# Reading a nanobody interface with a rhodanese-related sulfurtransferase

The target is a rhodanese-related sulfurtransferase from Gammaproteobacteria.

Target sequence: MIRELLVTEFDLSRDATIWDVRDAKSYAEGHLKGAVNRPIDGLSAEVLAAVPSGEPVYVLCGGGTKAPRAAALLDGFDAGREVVVLTGGTRKAKAEGLPIETGA

Starting nanobody, numbered sequentially along the chain: QVQLQESGGGLVQPGGSLRLSCAASGGTLNTLFMSWVRQAPGEGREWVSSIFISFDMPFYADSVKGRFTIARDNVKNTLYLLMDSLKSDDTAVYYCAKLGGSMRLEPVLHWGQGTQVTVSS

Computed backbone of the complex, before any changes:
């Protein structure tokens, strides 16, 4: 099941599974605090299955189409998994002053 | 209440083309996908194509990829399925549907009335 949520409306104080689906270089240059790099080309049923049962997966990218493509892939691996696209992505997060970290 | 009305079906020869339309009325407050689903005589329903509304991003079943195109006209609130290179295996009743947050057939929030496509020489 796929949902959308504006990145600026996401509660960063929660302990959530947040995947940044950009390449490692883009992630290292700046990413939302708490996001883990899971490049879209590396997504698999095994990677998704490692997330605890019943836990939603939040996905974001730079603000383009990579995150919704990743959400569609994850829905194909496990339709019962809640996947949330953080719309606006890293670009919107930076513009609105959300916490951004650098490095791997 | 949302209402869906398909049109544009008909009889066509193999290799031919058709454009299906799905007019939506009544609006919707919360949908991620609009879809085309088909059902051949004596068969279960088969997912054909979906569009991820907020990204205008199309998806296709392997059986129709490269031959069919899903499109949407926001001004007319209409969904289209452009079908090229039609085969006898494409013979079915075609429905447009609102799916509840997945590209899978279930749960379906709303069905249209259906339009018959017959591909026969």
């Amino acid at each position: 099941m796929i949902r959308e949520l504006l990145v600026t409306e996401f509660d960063l104080s929660r302990d959530a599974t947040i995947w940044d689906v950009r390449d490692a270089k883009s992630y290292a240059e700046g990413h939302l605090k708490g996001a883990v790099n899971r490049p879209i080309d590396g997504l698999s049923a095994e990677v998704l299955a490692a997330v605890p049962s019943g836990e939603p997966v939040y996905v974001l990218c730079g603000g383009g189409t990579k995150a919704p493509r990743a959400a569609a892939l994850l829905d194909g691996f496990d339709a019962g998994r809640e996947v949330v696209v953080l719309t606006g992505g890293t670009r919107k997060a930076k513009a609105e002053g959300l916490p951004i970290e650098t490095g791997a | 209440q949302v209402q869906l009305q398909e049109s544009g079906g008909g009889l066509v020869q193999p290799g031919g083309s058709l454009r299906l339309s799905c007019a939506a009325s009544g609006g919707t407050l919360n949908t991620l996908f609009m879809s085309w689903v088909r059902q051949a005589p004596g068969e279960g329903r088969e997912w054909v194509s979906s569009i991820f509304i907020s990204f205008d991003m199309p998806f296709y079943a392997d059986s129709v990829k490269g031959r069919f195109t899903i499109a949407r006209d926001n001004v007319k609130n209409t969904l289209y399925l452009l079908m090229d290179s039609l085969k006898s295996d494409d013979t079915a009743v075609y429905y447009c549907a609102k799916l509840g947050g997945s590209m899978r057939l279930e749960p379906v929030l709303h069905w249209g009335q259906g339009t018959q496509v017959t591909v026969s020489s």

All structures and binding outcomes here come from computed models of the complex, not from measurements.

## CDR1 and CDR2 at the target's strands

The starting nanobody is the first reference. Its F52 rests against target I2 and P68, and its M57 against target T65, P68 and R69. What happens with F52R and M57L together?

Prediction: This variant is expected to be a weaker binder. It has no reliable placement on the target, so its contacts are unknown. Putting a charge against nonpolar I2 and P68 may be costly, but the pair does not separate the two edits.

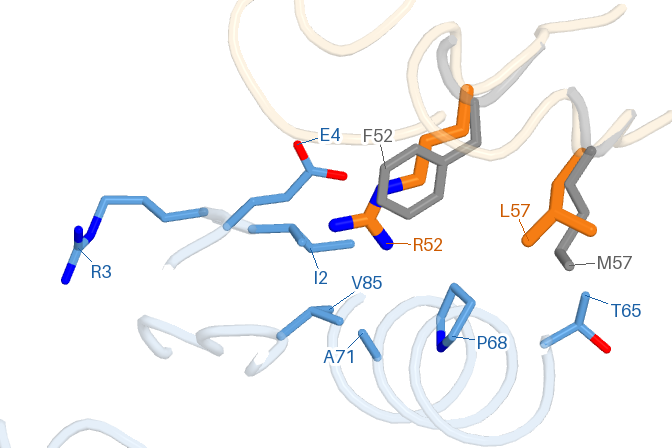
F52R and M57L are laid onto the reference pose near target I2, T65 and P68, with old side chains gray, new ones orange and target residues blue. Each close-up shows one of several predicted models, with close polar atoms joined by dashes; the text counts only contacts that most of the models share.

Binder L32 touches target I2 and E4, while binder S54 hydrogen-bonds to E4. How do L32I and S54L fare?

Prediction: A weaker binder is expected, and its pose is uncertain. Leucine lacks the hydroxyl that serine offers to E4, a plausible cost, though the altered branching at position 32 could also matter.

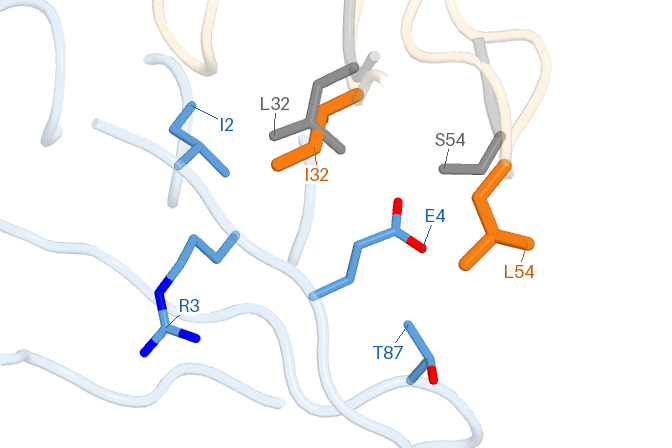
L32I and S54L are shown with target I2, R3, E4 and T87.

Binder F55 lies against target P68 and V85. What if F55N is combined with L32F, which replaces the leucine touching target I2 and E4?

Prediction: The pair is expected to give a weaker binder. No dependable pose emerges. Asparagine may cover the nonpolar patch poorly, or the larger ring at position 32 may crowd its neighbours.

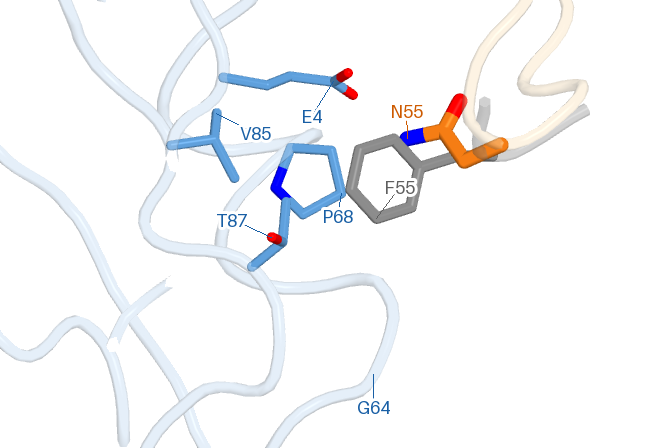
F55N is laid onto the reference pose near target P68, V85 and T87.

Binder L29 makes no lasting target contact, whereas F52 meets target I2 and P68. What follows from L29D with F52W?

Prediction: This variant is expected to be a much stronger binder, and it becomes the reference with both edits. W52 keeps the old contacts, reaches target A71 and V85, and hydrogen-bonds to E4, although binder S102 loses its hydrogen bond to target D75. D29 makes no steady contact. Tryptophan's larger ring and NH donor are the likelier explanation, but neither edit is tested alone.

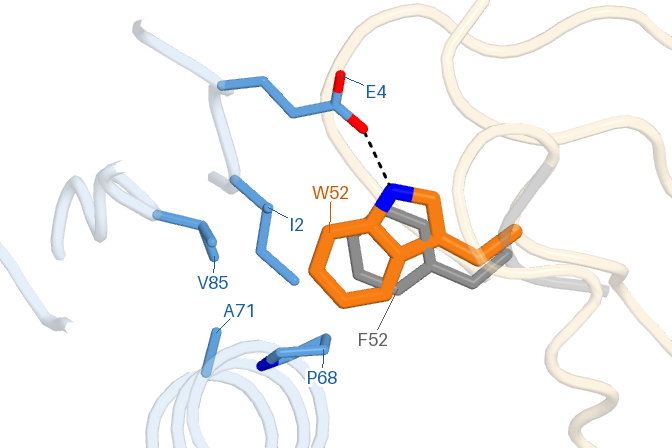
F52W is shown among target I2, E4, P68, A71 and V85.

In this reference, binder F55 leans on target P68. What does F55S do?

Prediction: A much weaker binder is expected. The complex cannot be modelled with confidence, but serine is probably too small and polar to replace a ring lying against proline.

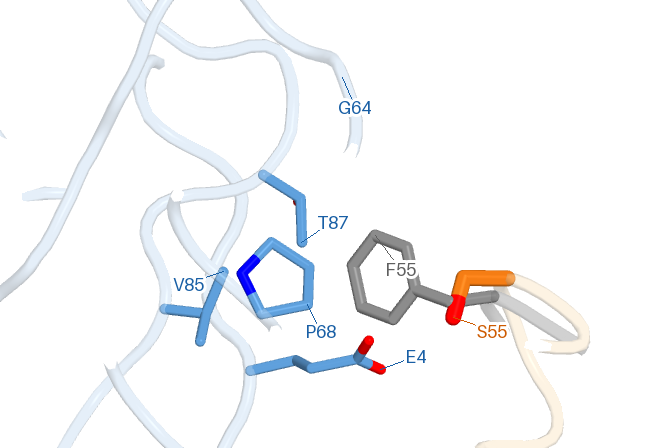
F55S is shown near target G64, P68 and V85.

## CDR3 and the aromatic residues of CDR2

Binder P107, in CDR3, only grazes target M1. Does P107S make a difference?

Prediction: The variant is expected to be a stronger binder, so P107S joins the reference. S107 itself has no steady target contact. Elsewhere, binder R104 gains a salt bridge to target D75 and contact with A79, and binder F55 reaches target V85, while binder M103 loses its packing against target A72. Removing proline's backbone constraint may let the loop settle differently.

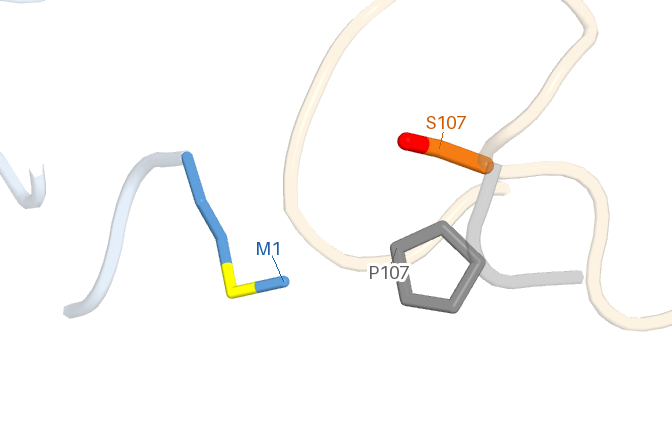
P107S is shown beside target M1.

Binder W52 contacts target I2, P68 and V85 and hydrogen-bonds to E4, while binder F55 shares P68 and V85. What is the effect of W52H with F55H?

Prediction: Together they are expected to make a much weaker binder, with no trustworthy pose. Histidine is aromatic but smaller and more polar than either original residue, so the pair probably covers this patch less well.

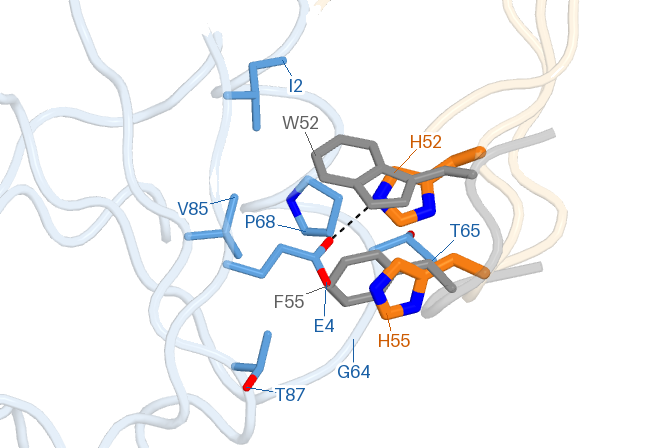
W52H and F55H are shown with target I2, E4, P68 and V85.

Binder M103 now just brushes target A72. How does M103P turn out?

Prediction: The result is expected to be a weaker binder. P103 makes only glancing contact with target D75, and neighbouring binder R104 loses its contact with target A79. Proline may restrict the loop in a way that shifts the arginine.

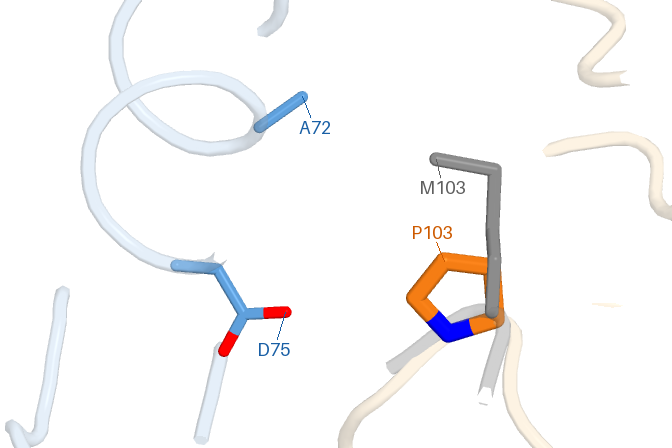
M103P is shown with target A72 and D75.

Binder W52 sits against target I2, P68 and V85 and donates a hydrogen bond to E4. What does W52R do on its own?

Prediction: A much weaker binder is expected, and no reliable pose is found. Arginine could in principle pair with E4, but the result suggests that this site depends on a broad ring against its nonpolar residues.

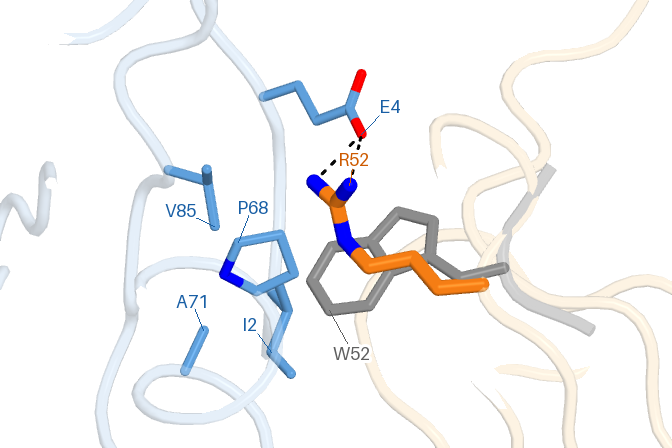
W52R is shown among target I2, E4, P68, A71 and V85.

Binder R104 forms a salt bridge with target D75 and touches A79. What comes of R104Y?

Prediction: This variant is expected to be a much weaker binder. Tyrosine retains the A79 contact but cannot form the salt bridge, which points to charge pairing as arginine's main contribution.

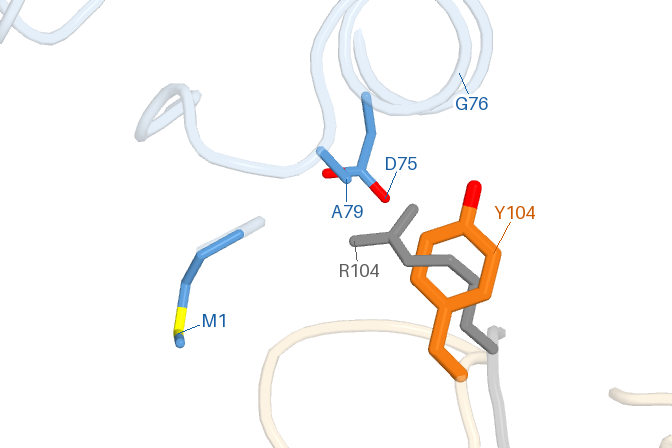
R104Y is shown near target D75, G76 and A79.

## Around target I2, E4 and D75

Binder F33 lightly touches target I2, and binder S54 hydrogen-bonds to target E4. How do F33L and S54V compare with the reference?

Prediction: The combination is expected to be a much weaker binder. L33 has no lasting target contact, and V54 touches E4 without a hydrogen bond, although binder F55 gains contact with target T87. A nonpolar group replacing a hydroxyl beside a carboxylate is a likely cost, but losing the F33 ring may contribute.

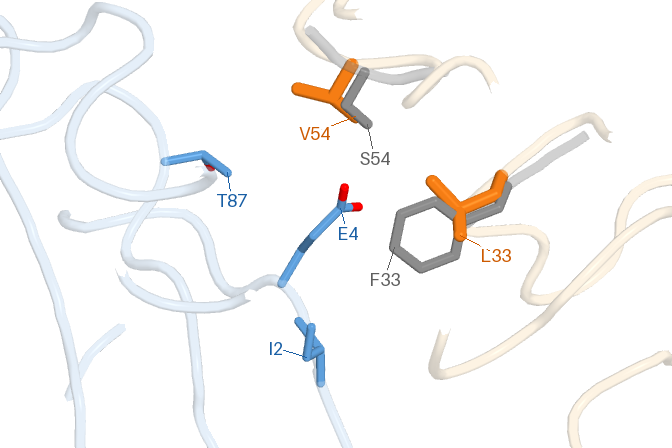
F33L and S54V are shown with target I2, E4 and T87.

Binder L32 lies against target I2 and E4. What would you expect from L32R?

Prediction: It is expected to be a weaker binder. Yet R32 still touches I2, hydrogen-bonds to its backbone and forms a salt bridge with E4, while binder W52 also gains packing against E4. These contacts do not explain the outcome. One possibility is that stripping water from the charged groups costs more than the new bonds return.

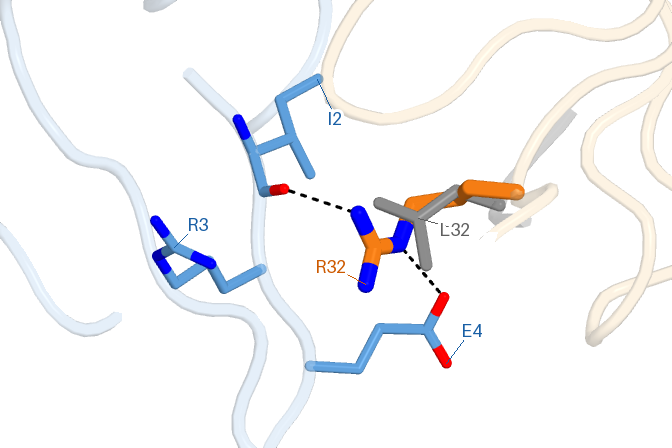
L32R is shown beside target I2, R3 and E4.

Back in CDR3, binder R104 pairs with target D75 and rests on A79. How does R104W fare?

Prediction: A much weaker binder is expected. W104 hydrogen-bonds to D75, but the salt bridge and the A79 contact are gone. As with tyrosine, a neutral ring seems a poor substitute for the positive charge.

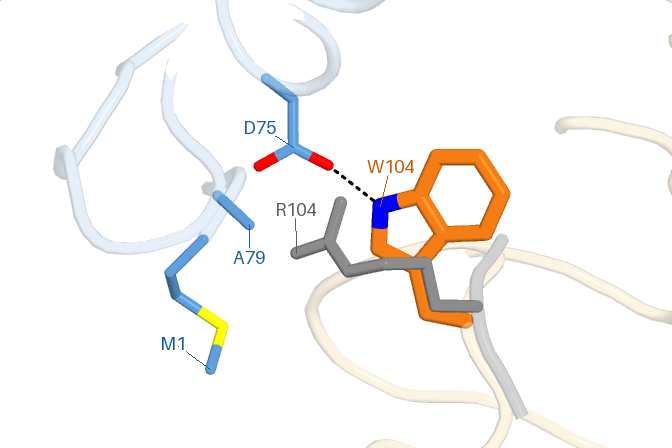
R104W is shown with target M1, D75 and A79.

Binder F59 touches target A72, and binder G101 makes a backbone-to-backbone hydrogen bond with target I2. What happens with F59L and G101R?

Prediction: The variant is expected to be a comparable binder, and neither edit is kept. L59 loses the A72 contact, while R101 preserves the backbone bond and adds contact with target M1. Both edits may be nearly neutral, or a loss and a gain may cancel.

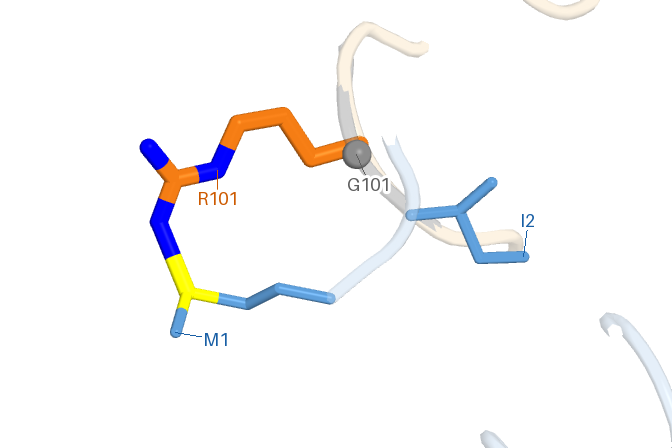
G101R is shown beside target M1 and I2.

In CDR1, binder L32 contacts both target I2 and E4. What does L32D do?

Prediction: This edit is expected to give a much weaker binder, whose placement is unresolved. Aspartate probably gives up nonpolar contact with I2 while bringing a negative charge close to E4. Such repulsion would fit its larger predicted penalty compared with arginine.

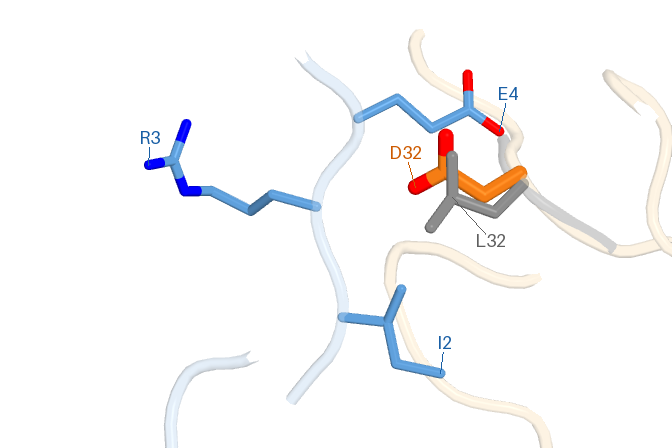
L32D is laid onto the reference pose beside target I2, R3 and E4.

## The target's helix and the surrounding binder loops

Binder M57 lies along T65, P68 and R69 of the target's helix. What is the effect of M57L alone?

Prediction: A stronger binder is expected, and this variant becomes the reference. L57 touches the same residues, so the contacts do not explain the gain. Its less flexible side chain may fit at a lower cost. The result also suggests that F52R was the liability when paired with M57L, though that was in a different background.

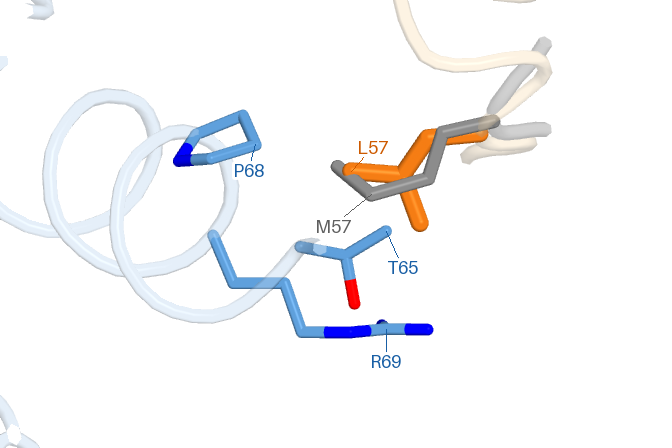
M57L is shown against target T65, P68 and R69.

Binder D29, in CDR1, has no persistent contact with the target. Does D29S change anything?

Prediction: The variant is expected to be about as strong a binder, and D29 stays. S29 also makes no steady contact. Aspartate therefore seems unnecessary here, which supports W52 as the likelier source of the gain when the two arrived together.

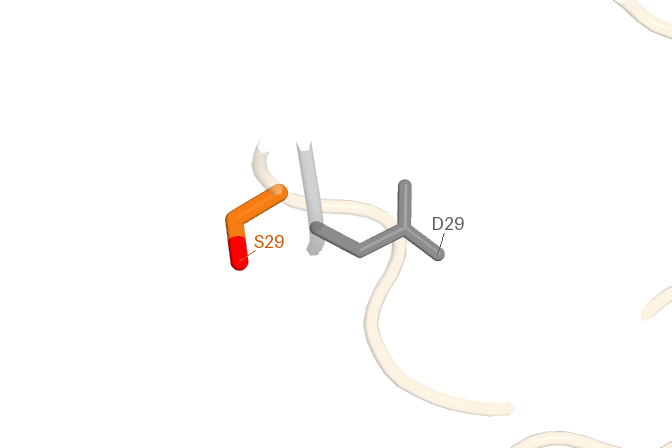
D29S is shown with no target residue close enough to draw.

Binder G101 hydrogen-bonds through its backbone to that of target I2. What follows from G101S?

Prediction: A binder of similar strength is expected, so the reference keeps glycine. S101 retains the bond and touches target M1, while binder R104 gains a hydrogen bond to the backbone of target A79. Position 101 appears to act mainly through its backbone, which would explain its tolerance.

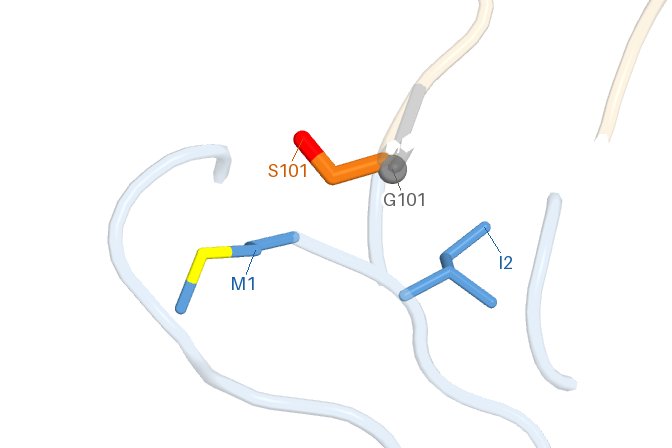
G101S is shown beside target M1 and I2.

Binder F55 covers target P68 and V85. How does F55R compare?

Prediction: This variant is expected to be a weaker binder. R55 keeps P68 but not V85, forms a salt bridge with target E4 and hydrogen-bonds to the backbone of target G64. Binder W52 trades its E4 hydrogen bond for packing and loses target A71, and binder L57 loses target P68. New contacts from binder F33 to target I2 and binder S102 to target D75 apparently do not offset this disturbance of CDR2.

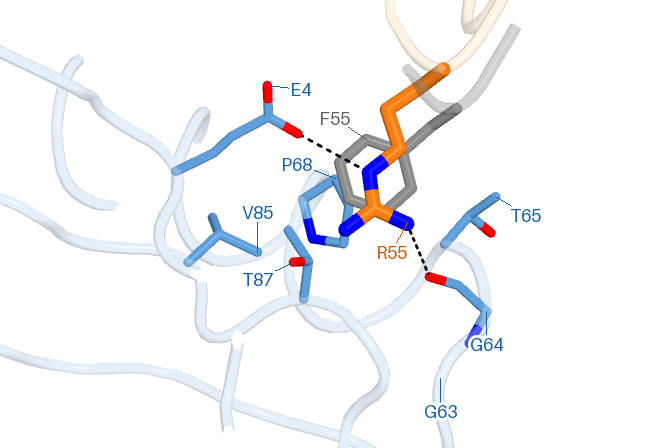
F55R is shown near target E4, G64, P68 and V85.

## The whole interface

The best design overall carries L29D, F52W, M57L and P107S. It is expected to be a much stronger binder than the start, and its interface is modelled with confidence.

Final sequence: QVQLQESGGGLVQPGGSLRLSCAASGGTDNTLFMSWVRQAPGEGREWVSSIWISFDLPFYADSVKGRFTIARDNVKNTLYLLMDSLKSDDTAVYYCAKLGGSMRLESVLHWGQGTQVTVSS

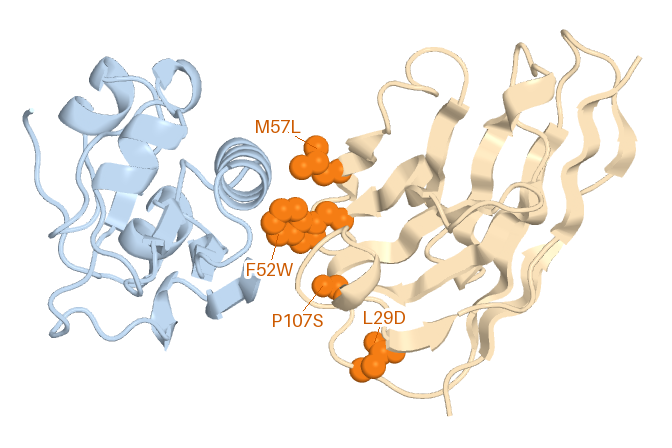
The final complex is shown with the target pale blue, the binder pale orange and the side chains that differ from the start as orange spheres.

The predictions favor a nonpolar CDR2 surface centred on target P68. Tryptophan at binder position 52 spans target I2, P68, A71 and V85 while hydrogen-bonding to E4. Phenylalanine at 55 covers target P68 and V85, and leucine at 57 follows the helix. Beside them, leucine at 32 suits target I2.

Around that core, they favor arginine at 104 to pair with target D75, a backbone hydrogen bond from position 101 to target I2, and serine over proline at 107. A small hydrogen-bond donor at 54 also appears useful for target E4, though it is only changed in paired edits. Positions 29 and 101 tolerate the alternatives tried.

The predictions argue against charged or small polar replacements in the aromatic core, either charge at 32, neutral rings at 104 and proline at 103. In particular, they favor keeping nonpolar packing at 32 and 55 over trading it for a salt bridge to target E4.